Side-chain choices in an antibody against a DUF2488 protein

The target, a bacterial DUF2488 domain-containing protein: MTTYHYVLASQKFLLEEEPFQEVLEERYRYYKEHNQEIDFWLVKQPAFLEAPSLQSVKEKCPQPAVAVISTNVNFINWLKLRLEYVLTGSFDAPSEEISDPLASLESVNSDQ

The starting antibody Fv: VH: QITLKESGPTLVKPTQTLTLTCTFSGFSLSANLVGVSWIRQPPGKALEWLASIDWRDRKDYNPSLKSRLTVTKDTSKNQVVLTMTNMDPVDTATYYCARVDSATLDYWGQGTLVTVSS VL: DIQMTQSPSSLSTSVGDRVTITCRASQDIEFHLAWYQQKPGKAPKLLIYDADILYSGVASRFSGSGSGTDFTFTISSLQPEDVATYFCQQNFGRHYTFGQGTKLEIK

The two are predicted to dock like this:
């Protein structure tokens, strides 16, 4: 069981209106250059929002949603400061409500 | 070529309002995902960030000065305007505008010295 | 706000010497730190971003290192044209703060 932290927003806001891909590419580059294991993931229509305990969070986010999920709380806090109009929180997985912290409702048949 | 230039008064009396204009070229706040920041430096002292405005019209202000600062843009003229109210002699500084790209200040204007005295 | 503390405040050394300047953040800022050079009477110039990446066109004798709260800026072999004040700047958030600067002079 691991604690995951997230930033949650609409796909329109995060993927279309922010220069967010550049932000992720810069962090990927830093991790590669310093031999760090990837500890953050972008997940469209994240399945963890279907957990009953997260219903109120799901209701606050314009759909379709996207999350940046990470075990690195400092990165999530940085994203909260960097981005306006995002929701943040955490959950533990695997659990009864959340079996896969990174599952997407959108990409059931997609190879990433 | 990317350039920025500050313009406005060089002498201001205490209590007056300072208005500075940053005119830039080689980039656009409507076509590029960048911003402009205002930074000041009192003679012989550290740099102090004042305010930023970006392509989305998001505005950020130094919390200690927020009540005195307003930043606006005119994207069609490639200008950003800083207004600072209730000037005091301690506000005497060189004022810079700089481009923000990925949270770094990669191009700076030459700066303009603003002196506040009676 | 995140405070940035530089050390030393001034430094006088010889051409060819190795120069080291440090910067400490009041909280963990990961790698979100930049270094600037400011020559007398001039605007600052960006030298290093993301703690250790050299900005385009910057001489290879300049380097940066560190993460978290402790950062180091190095000039491997001081040149006469490197006389300047050097500033660190955190960009972890959108409210930027600068170190107080390090004035570098030639003996």

The site was largely helical. At one end, VH L33 and W55 rested on target loop residue P19, while VH R56 and R58 paired with target E18 and E84. At the other, the VL loops covered target R27, Y30, N74, W78 and L81. Target E22, E26 and E33 formed an acidic stripe along one helix.

Nothing here was measured experimentally: structures and binding effects are computational predictions. Antibody residues are labelled VH or VL and numbered sequentially along each chain. Each candidate was compared with the reference, the best design up to that point.

The first candidate combined VL D28T in CDR-L1 with VL F92R in CDR-L3 and was predicted to destabilize the complex. VL D28 had hydrogen-bonded to target N74, and VL F92 had lain against target W78 and L81. Arginine may suit that hydrophobic patch poorly, but the candidate had no reliable pose, and neither mutation could be blamed alone.

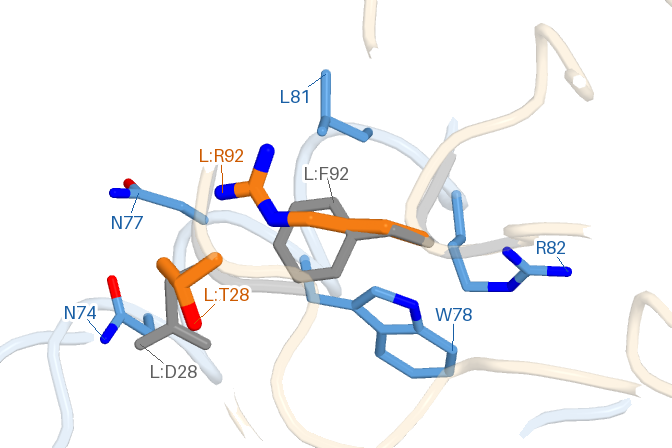
VL F92R and D28T near target N74, W78 and L81, with old side chains in gray, new ones in orange and target residues in blue. Only one of the repeated predictions is pictured each time, with dashes for its possible hydrogen bonds; the text follows the consensus of the predictions, so the two can differ.

VH R56Q, in CDR-H2, was also predicted to destabilize the complex. The arginine had made a salt bridge with target E18 and a hydrogen bond to the backbone of target E17. The new contacts were uncertain, but glutamine is shorter and neutral, so losing the charge pair was a plausible cause.

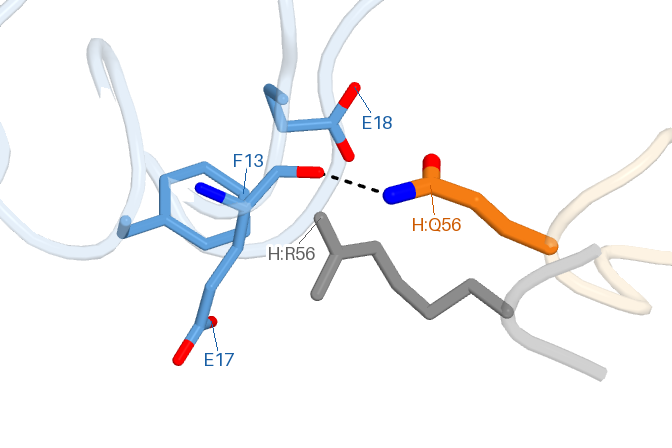
VH R56Q beside target F13, E17 and E18.

Pairing VH R56L with VL R94K in CDR-L3 lowered the predicted stability of the complex. Leucine cannot form a salt bridge with target E18, while lysine retains the positive charge that VL R94 had held near target R82. With no dependable placement of this antibody, their separate effects remained unclear.

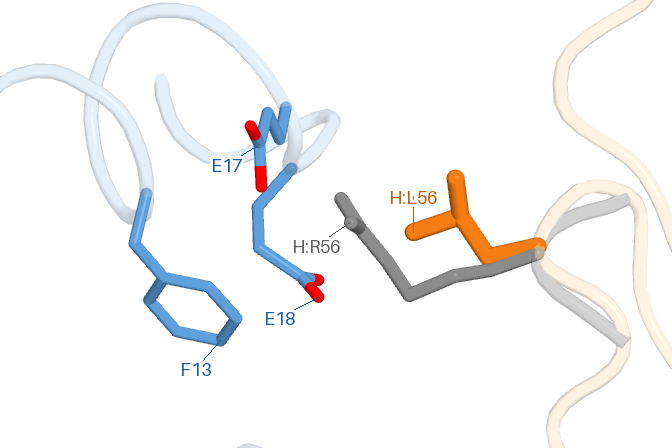
VH R56L, laid onto the earlier design's pose, with target F13, E17 and E18.

The next candidate carried VH R56G and, in CDR-L1, VL F31Y, and the prediction was a less stable complex. Glycine removed the side chain that had reached target E18. Tyrosine added a hydroxyl to a ring that had sat against target R27 and Y30. The pose was unresolved, and the paired mutations allowed no verdict on tyrosine itself.

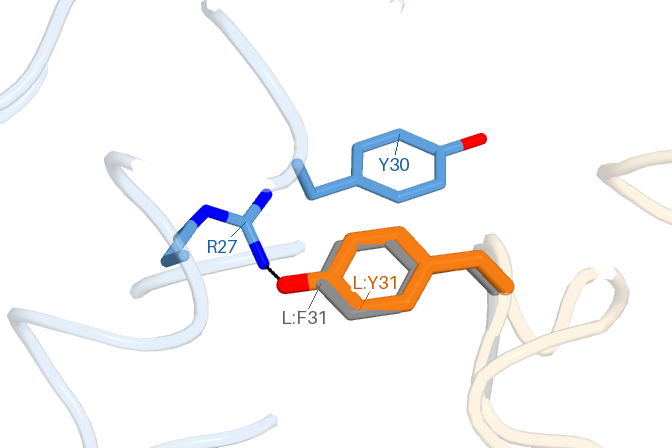
VL F31Y next to target R27 and Y30.

On its own, VL F31V was predicted to destabilize the complex. A phenyl ring offers a broad surface to neighbors such as target R27 and Y30. Short, branched valine probably could not cover both, although its position could not be established.

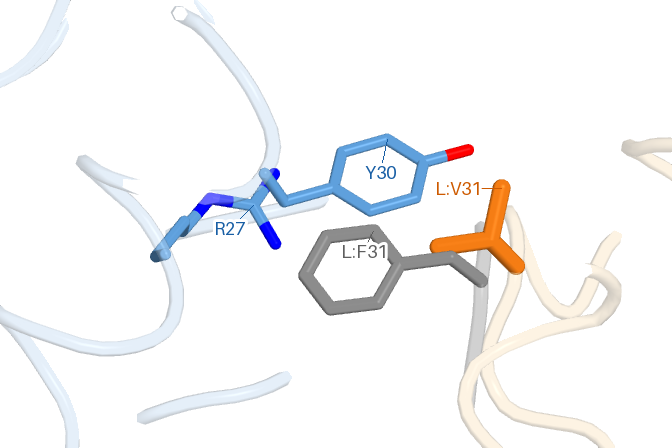
VL F31V with target R27 and Y30.

VH S102R, in CDR-H3, was predicted to stabilize the complex greatly. Serine had only grazed target E22, whereas arginine formed a salt bridge with target E26. A long, positive side chain seemed well matched to this acidic helix. VH D101 also lost its unfavorable closeness to target E22, and the VH R58 hydrogen bond moved from the backbone of target R82 to that of L81. This candidate replaced the starting design as the reference.

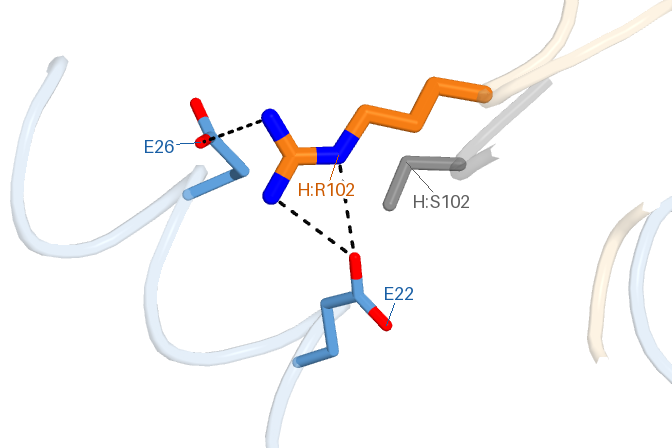
VH S102R near target E22 and E26.

Together, VH R56Q and VL F31I were predicted to destabilize the complex severely. They altered both the salt bridge to target E18 and the ring lying on target R27 and Y30, and no trustworthy binding arrangement emerged. VH R102 apparently could not make up for the pair.

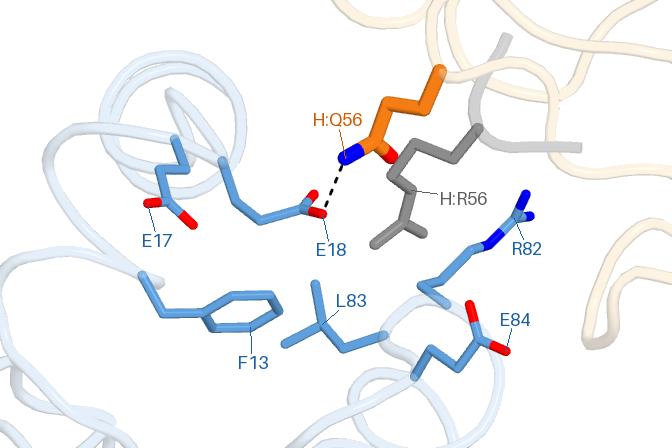
VH R56Q among target residues including E17, E18, R82 and E84.

A candidate with VH A103Y in CDR-H3 and VL F92Y was predicted to stabilize the complex. VH A103 had lacked a consistent partner, but the tyrosine leaned on target R82. VL Y92 kept the ring contacts with target W78 and L81 and reached target N74, touching it and hydrogen-bonding to its backbone. Its own backbone bonded to target R82 in place of W78.

Elsewhere, VH N32 gained a hydrogen bond to target E22, VH L33 met target V23, and VH R102 added a salt bridge with target E25. The tyrosines probably filled out the interface, though this comparison could not divide the credit. Both were carried forward.

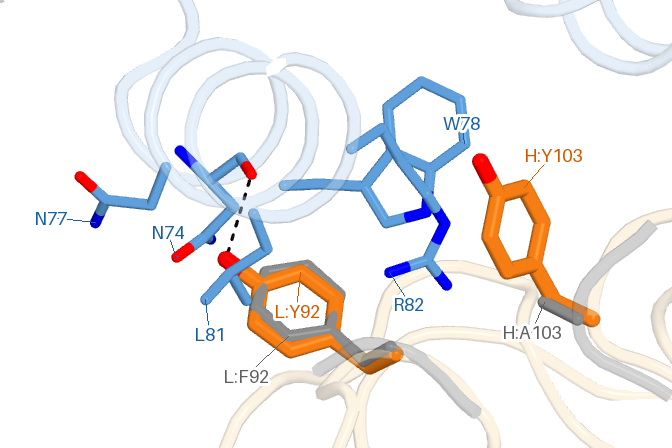
VL F92Y and VH A103Y with target N74, W78, L81 and R82.

With VL Y92V, the computed stability of the complex fell. Valine still touched target L81 and kept the backbone hydrogen bond to target R82, but gave up target N74 and W78. New hydrogen bonds from VH Y103 and VL H32 apparently did not offset the missing ring and other lost contacts, so the reference kept tyrosine.

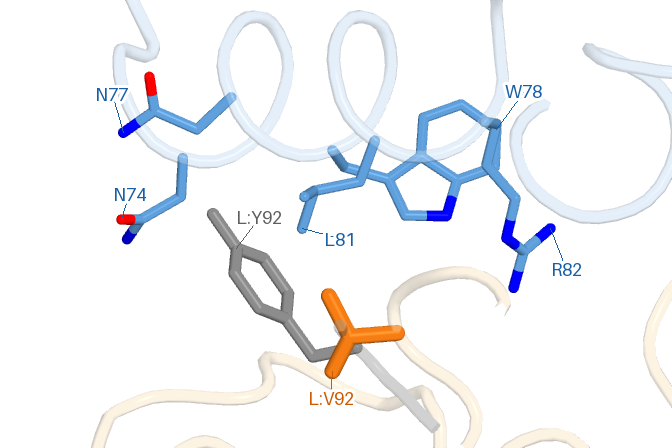
VL Y92V beside target N74, W78, L81 and R82.

VL D52Y, in CDR-L2, was predicted to destabilize the complex sharply. Aspartate had hydrogen-bonded to target H34 while sitting near the like-charged target E33. Tyrosine lay against target Y30 and E33 and hydrogen-bonded to the latter, which locally looked like a fair exchange. However, the target H34 bond disappeared, as did those from VH N32, VH R58 and VL D28. The bulky ring may have shifted the antibody, but the contacts did not fully explain so large a penalty.

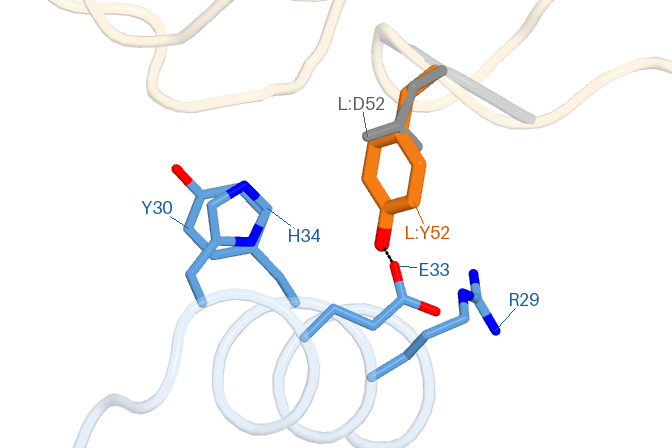
VL D52Y, with the old binder laid onto the new pose, near target R29, Y30, E33 and H34.

For VL F31L, the prediction was a far less stable complex. The candidate could not be placed reliably on the target. Leucine is hydrophobic but lacks a flat aromatic face, which suggested that target R27 and Y30 needed a particular shape as well as a nonpolar partner.

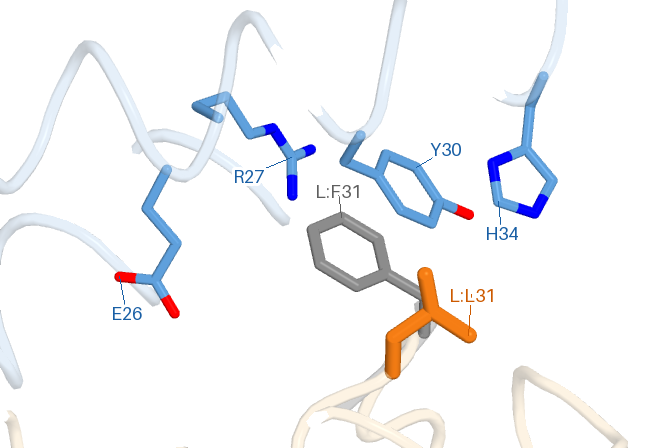
VL F31L among target E26, R27, Y30 and H34.

Combining VH N32A in CDR-H1 with VL Y92F was predicted to destabilize the complex. Alanine stayed against target P19 but lost the hydrogen bond to target E22. Phenylalanine stayed on target W78 and L81 but lost target N74 and the backbone bond to target R82. Each mutation removed a polar group, and either or both could have mattered.

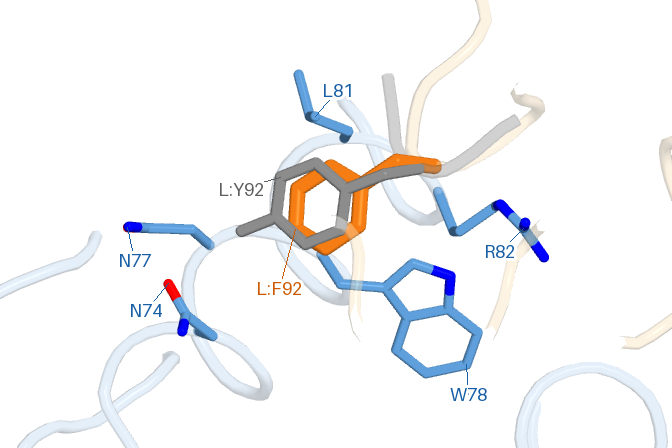
VL Y92F near target N74, W78, L81 and R82.

The framework mutation VL Y49N was predicted to stabilize the complex, and it entered the reference. Tyrosine had only brushed target E26, and asparagine made no lasting target contact. Meanwhile, VH Y103 gained contact with target W78. A smaller side chain may have let the nearby loops settle differently, but no direct contact accounted for the result.

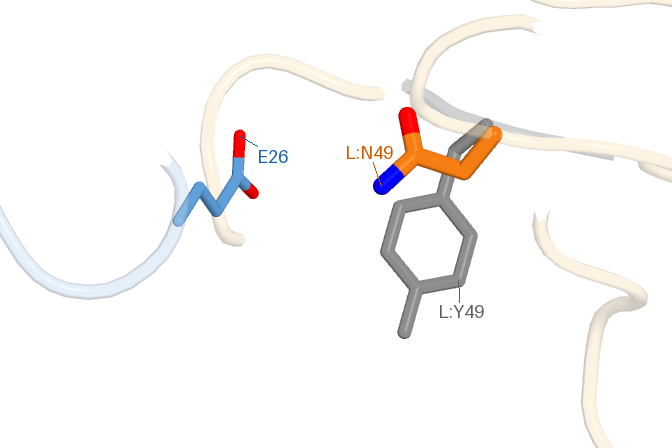
VL Y49N and target E26.

VL Y92F, now made alone, was predicted to destabilize the complex. Phenylalanine still covered target W78 and L81, and its backbone bonded to target W78 and R82. Gone were tyrosine's hydrogen bonds to the backbone of target N74 and W78 and its packing against N74. VH Y103 also lost touch with target W78, and VL R94 with target L81. Since only a hydroxyl was removed, this pointed to that group as a useful anchor on the helix.

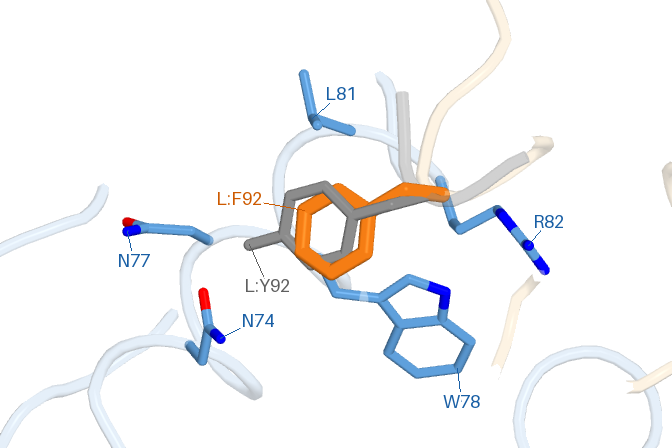
VL Y92F with target N74, N77, W78, L81 and R82.

On this reference, VL F31V was predicted to destabilize the complex strongly. The ring on target R27 and Y30 was again removed, and again the pose was uncertain. Gains elsewhere had seemingly not made that contact dispensable.

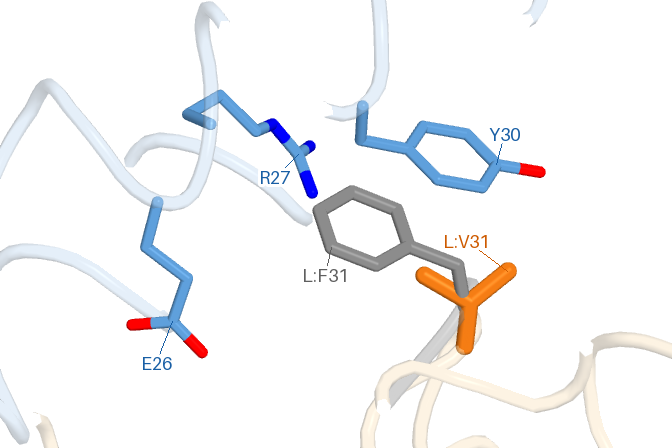
VL F31V beside target E26, R27 and Y30.

The best design overall carried VH S102R, VH A103Y, VL Y49N and VL F92Y. It was predicted to form a much more stable complex than the start, with a confidently modelled interface.

Its sequence: VH: QITLKESGPTLVKPTQTLTLTCTFSGFSLSANLVGVSWIRQPPGKALEWLASIDWRDRKDYNPSLKSRLTVTKDTSKNQVVLTMTNMDPVDTATYYCARVDRYTLDYWGQGTLVTVSS VL: DIQMTQSPSSLSTSVGDRVTITCRASQDIEFHLAWYQQKPGKAPKLLINDADILYSGVASRFSGSGSGTDFTFTISSLQPEDVATYFCQQNYGRHYTFGQGTKLEIK

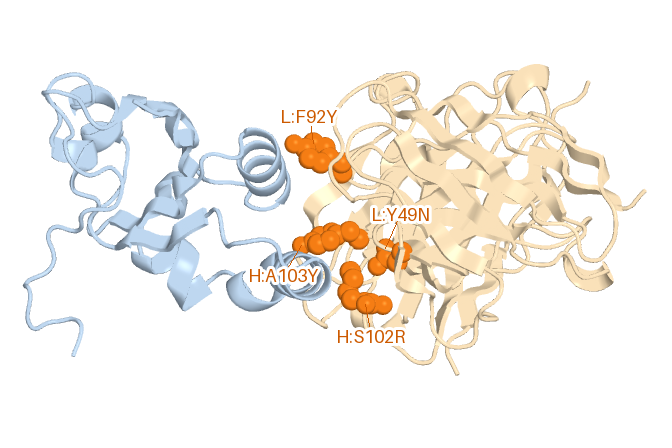
The whole final complex, with the target in pale blue, the binder in pale orange and side chains that differ from the start as orange spheres.

Against this target, the predictions favored aromatic side chains on the helices: phenylalanine at VL 31 for target R27 and Y30, and tyrosine at VL 92 to cover target W78 and L81 while bonding to the helix backbone. Tyrosine at VH 103 added contact with target W78 and R82, though it was never tested alone. At VL 49, asparagine was preferred to tyrosine.

Near the acidic residues, the predictions favored arginine at VH 56, facing target E18, and at VH 102, although the latter's salt bridges were not evident in the final model. VH R58 paired with target E84, VL E30 with target R27, and VH L33 and W55 covered target P19, but these were never varied. The predictions argued against aliphatic replacements at VL 31, removing the charge at VH 56, dropping the ring or hydroxyl at VL 92, and putting tyrosine in place of the aspartate at VL 52.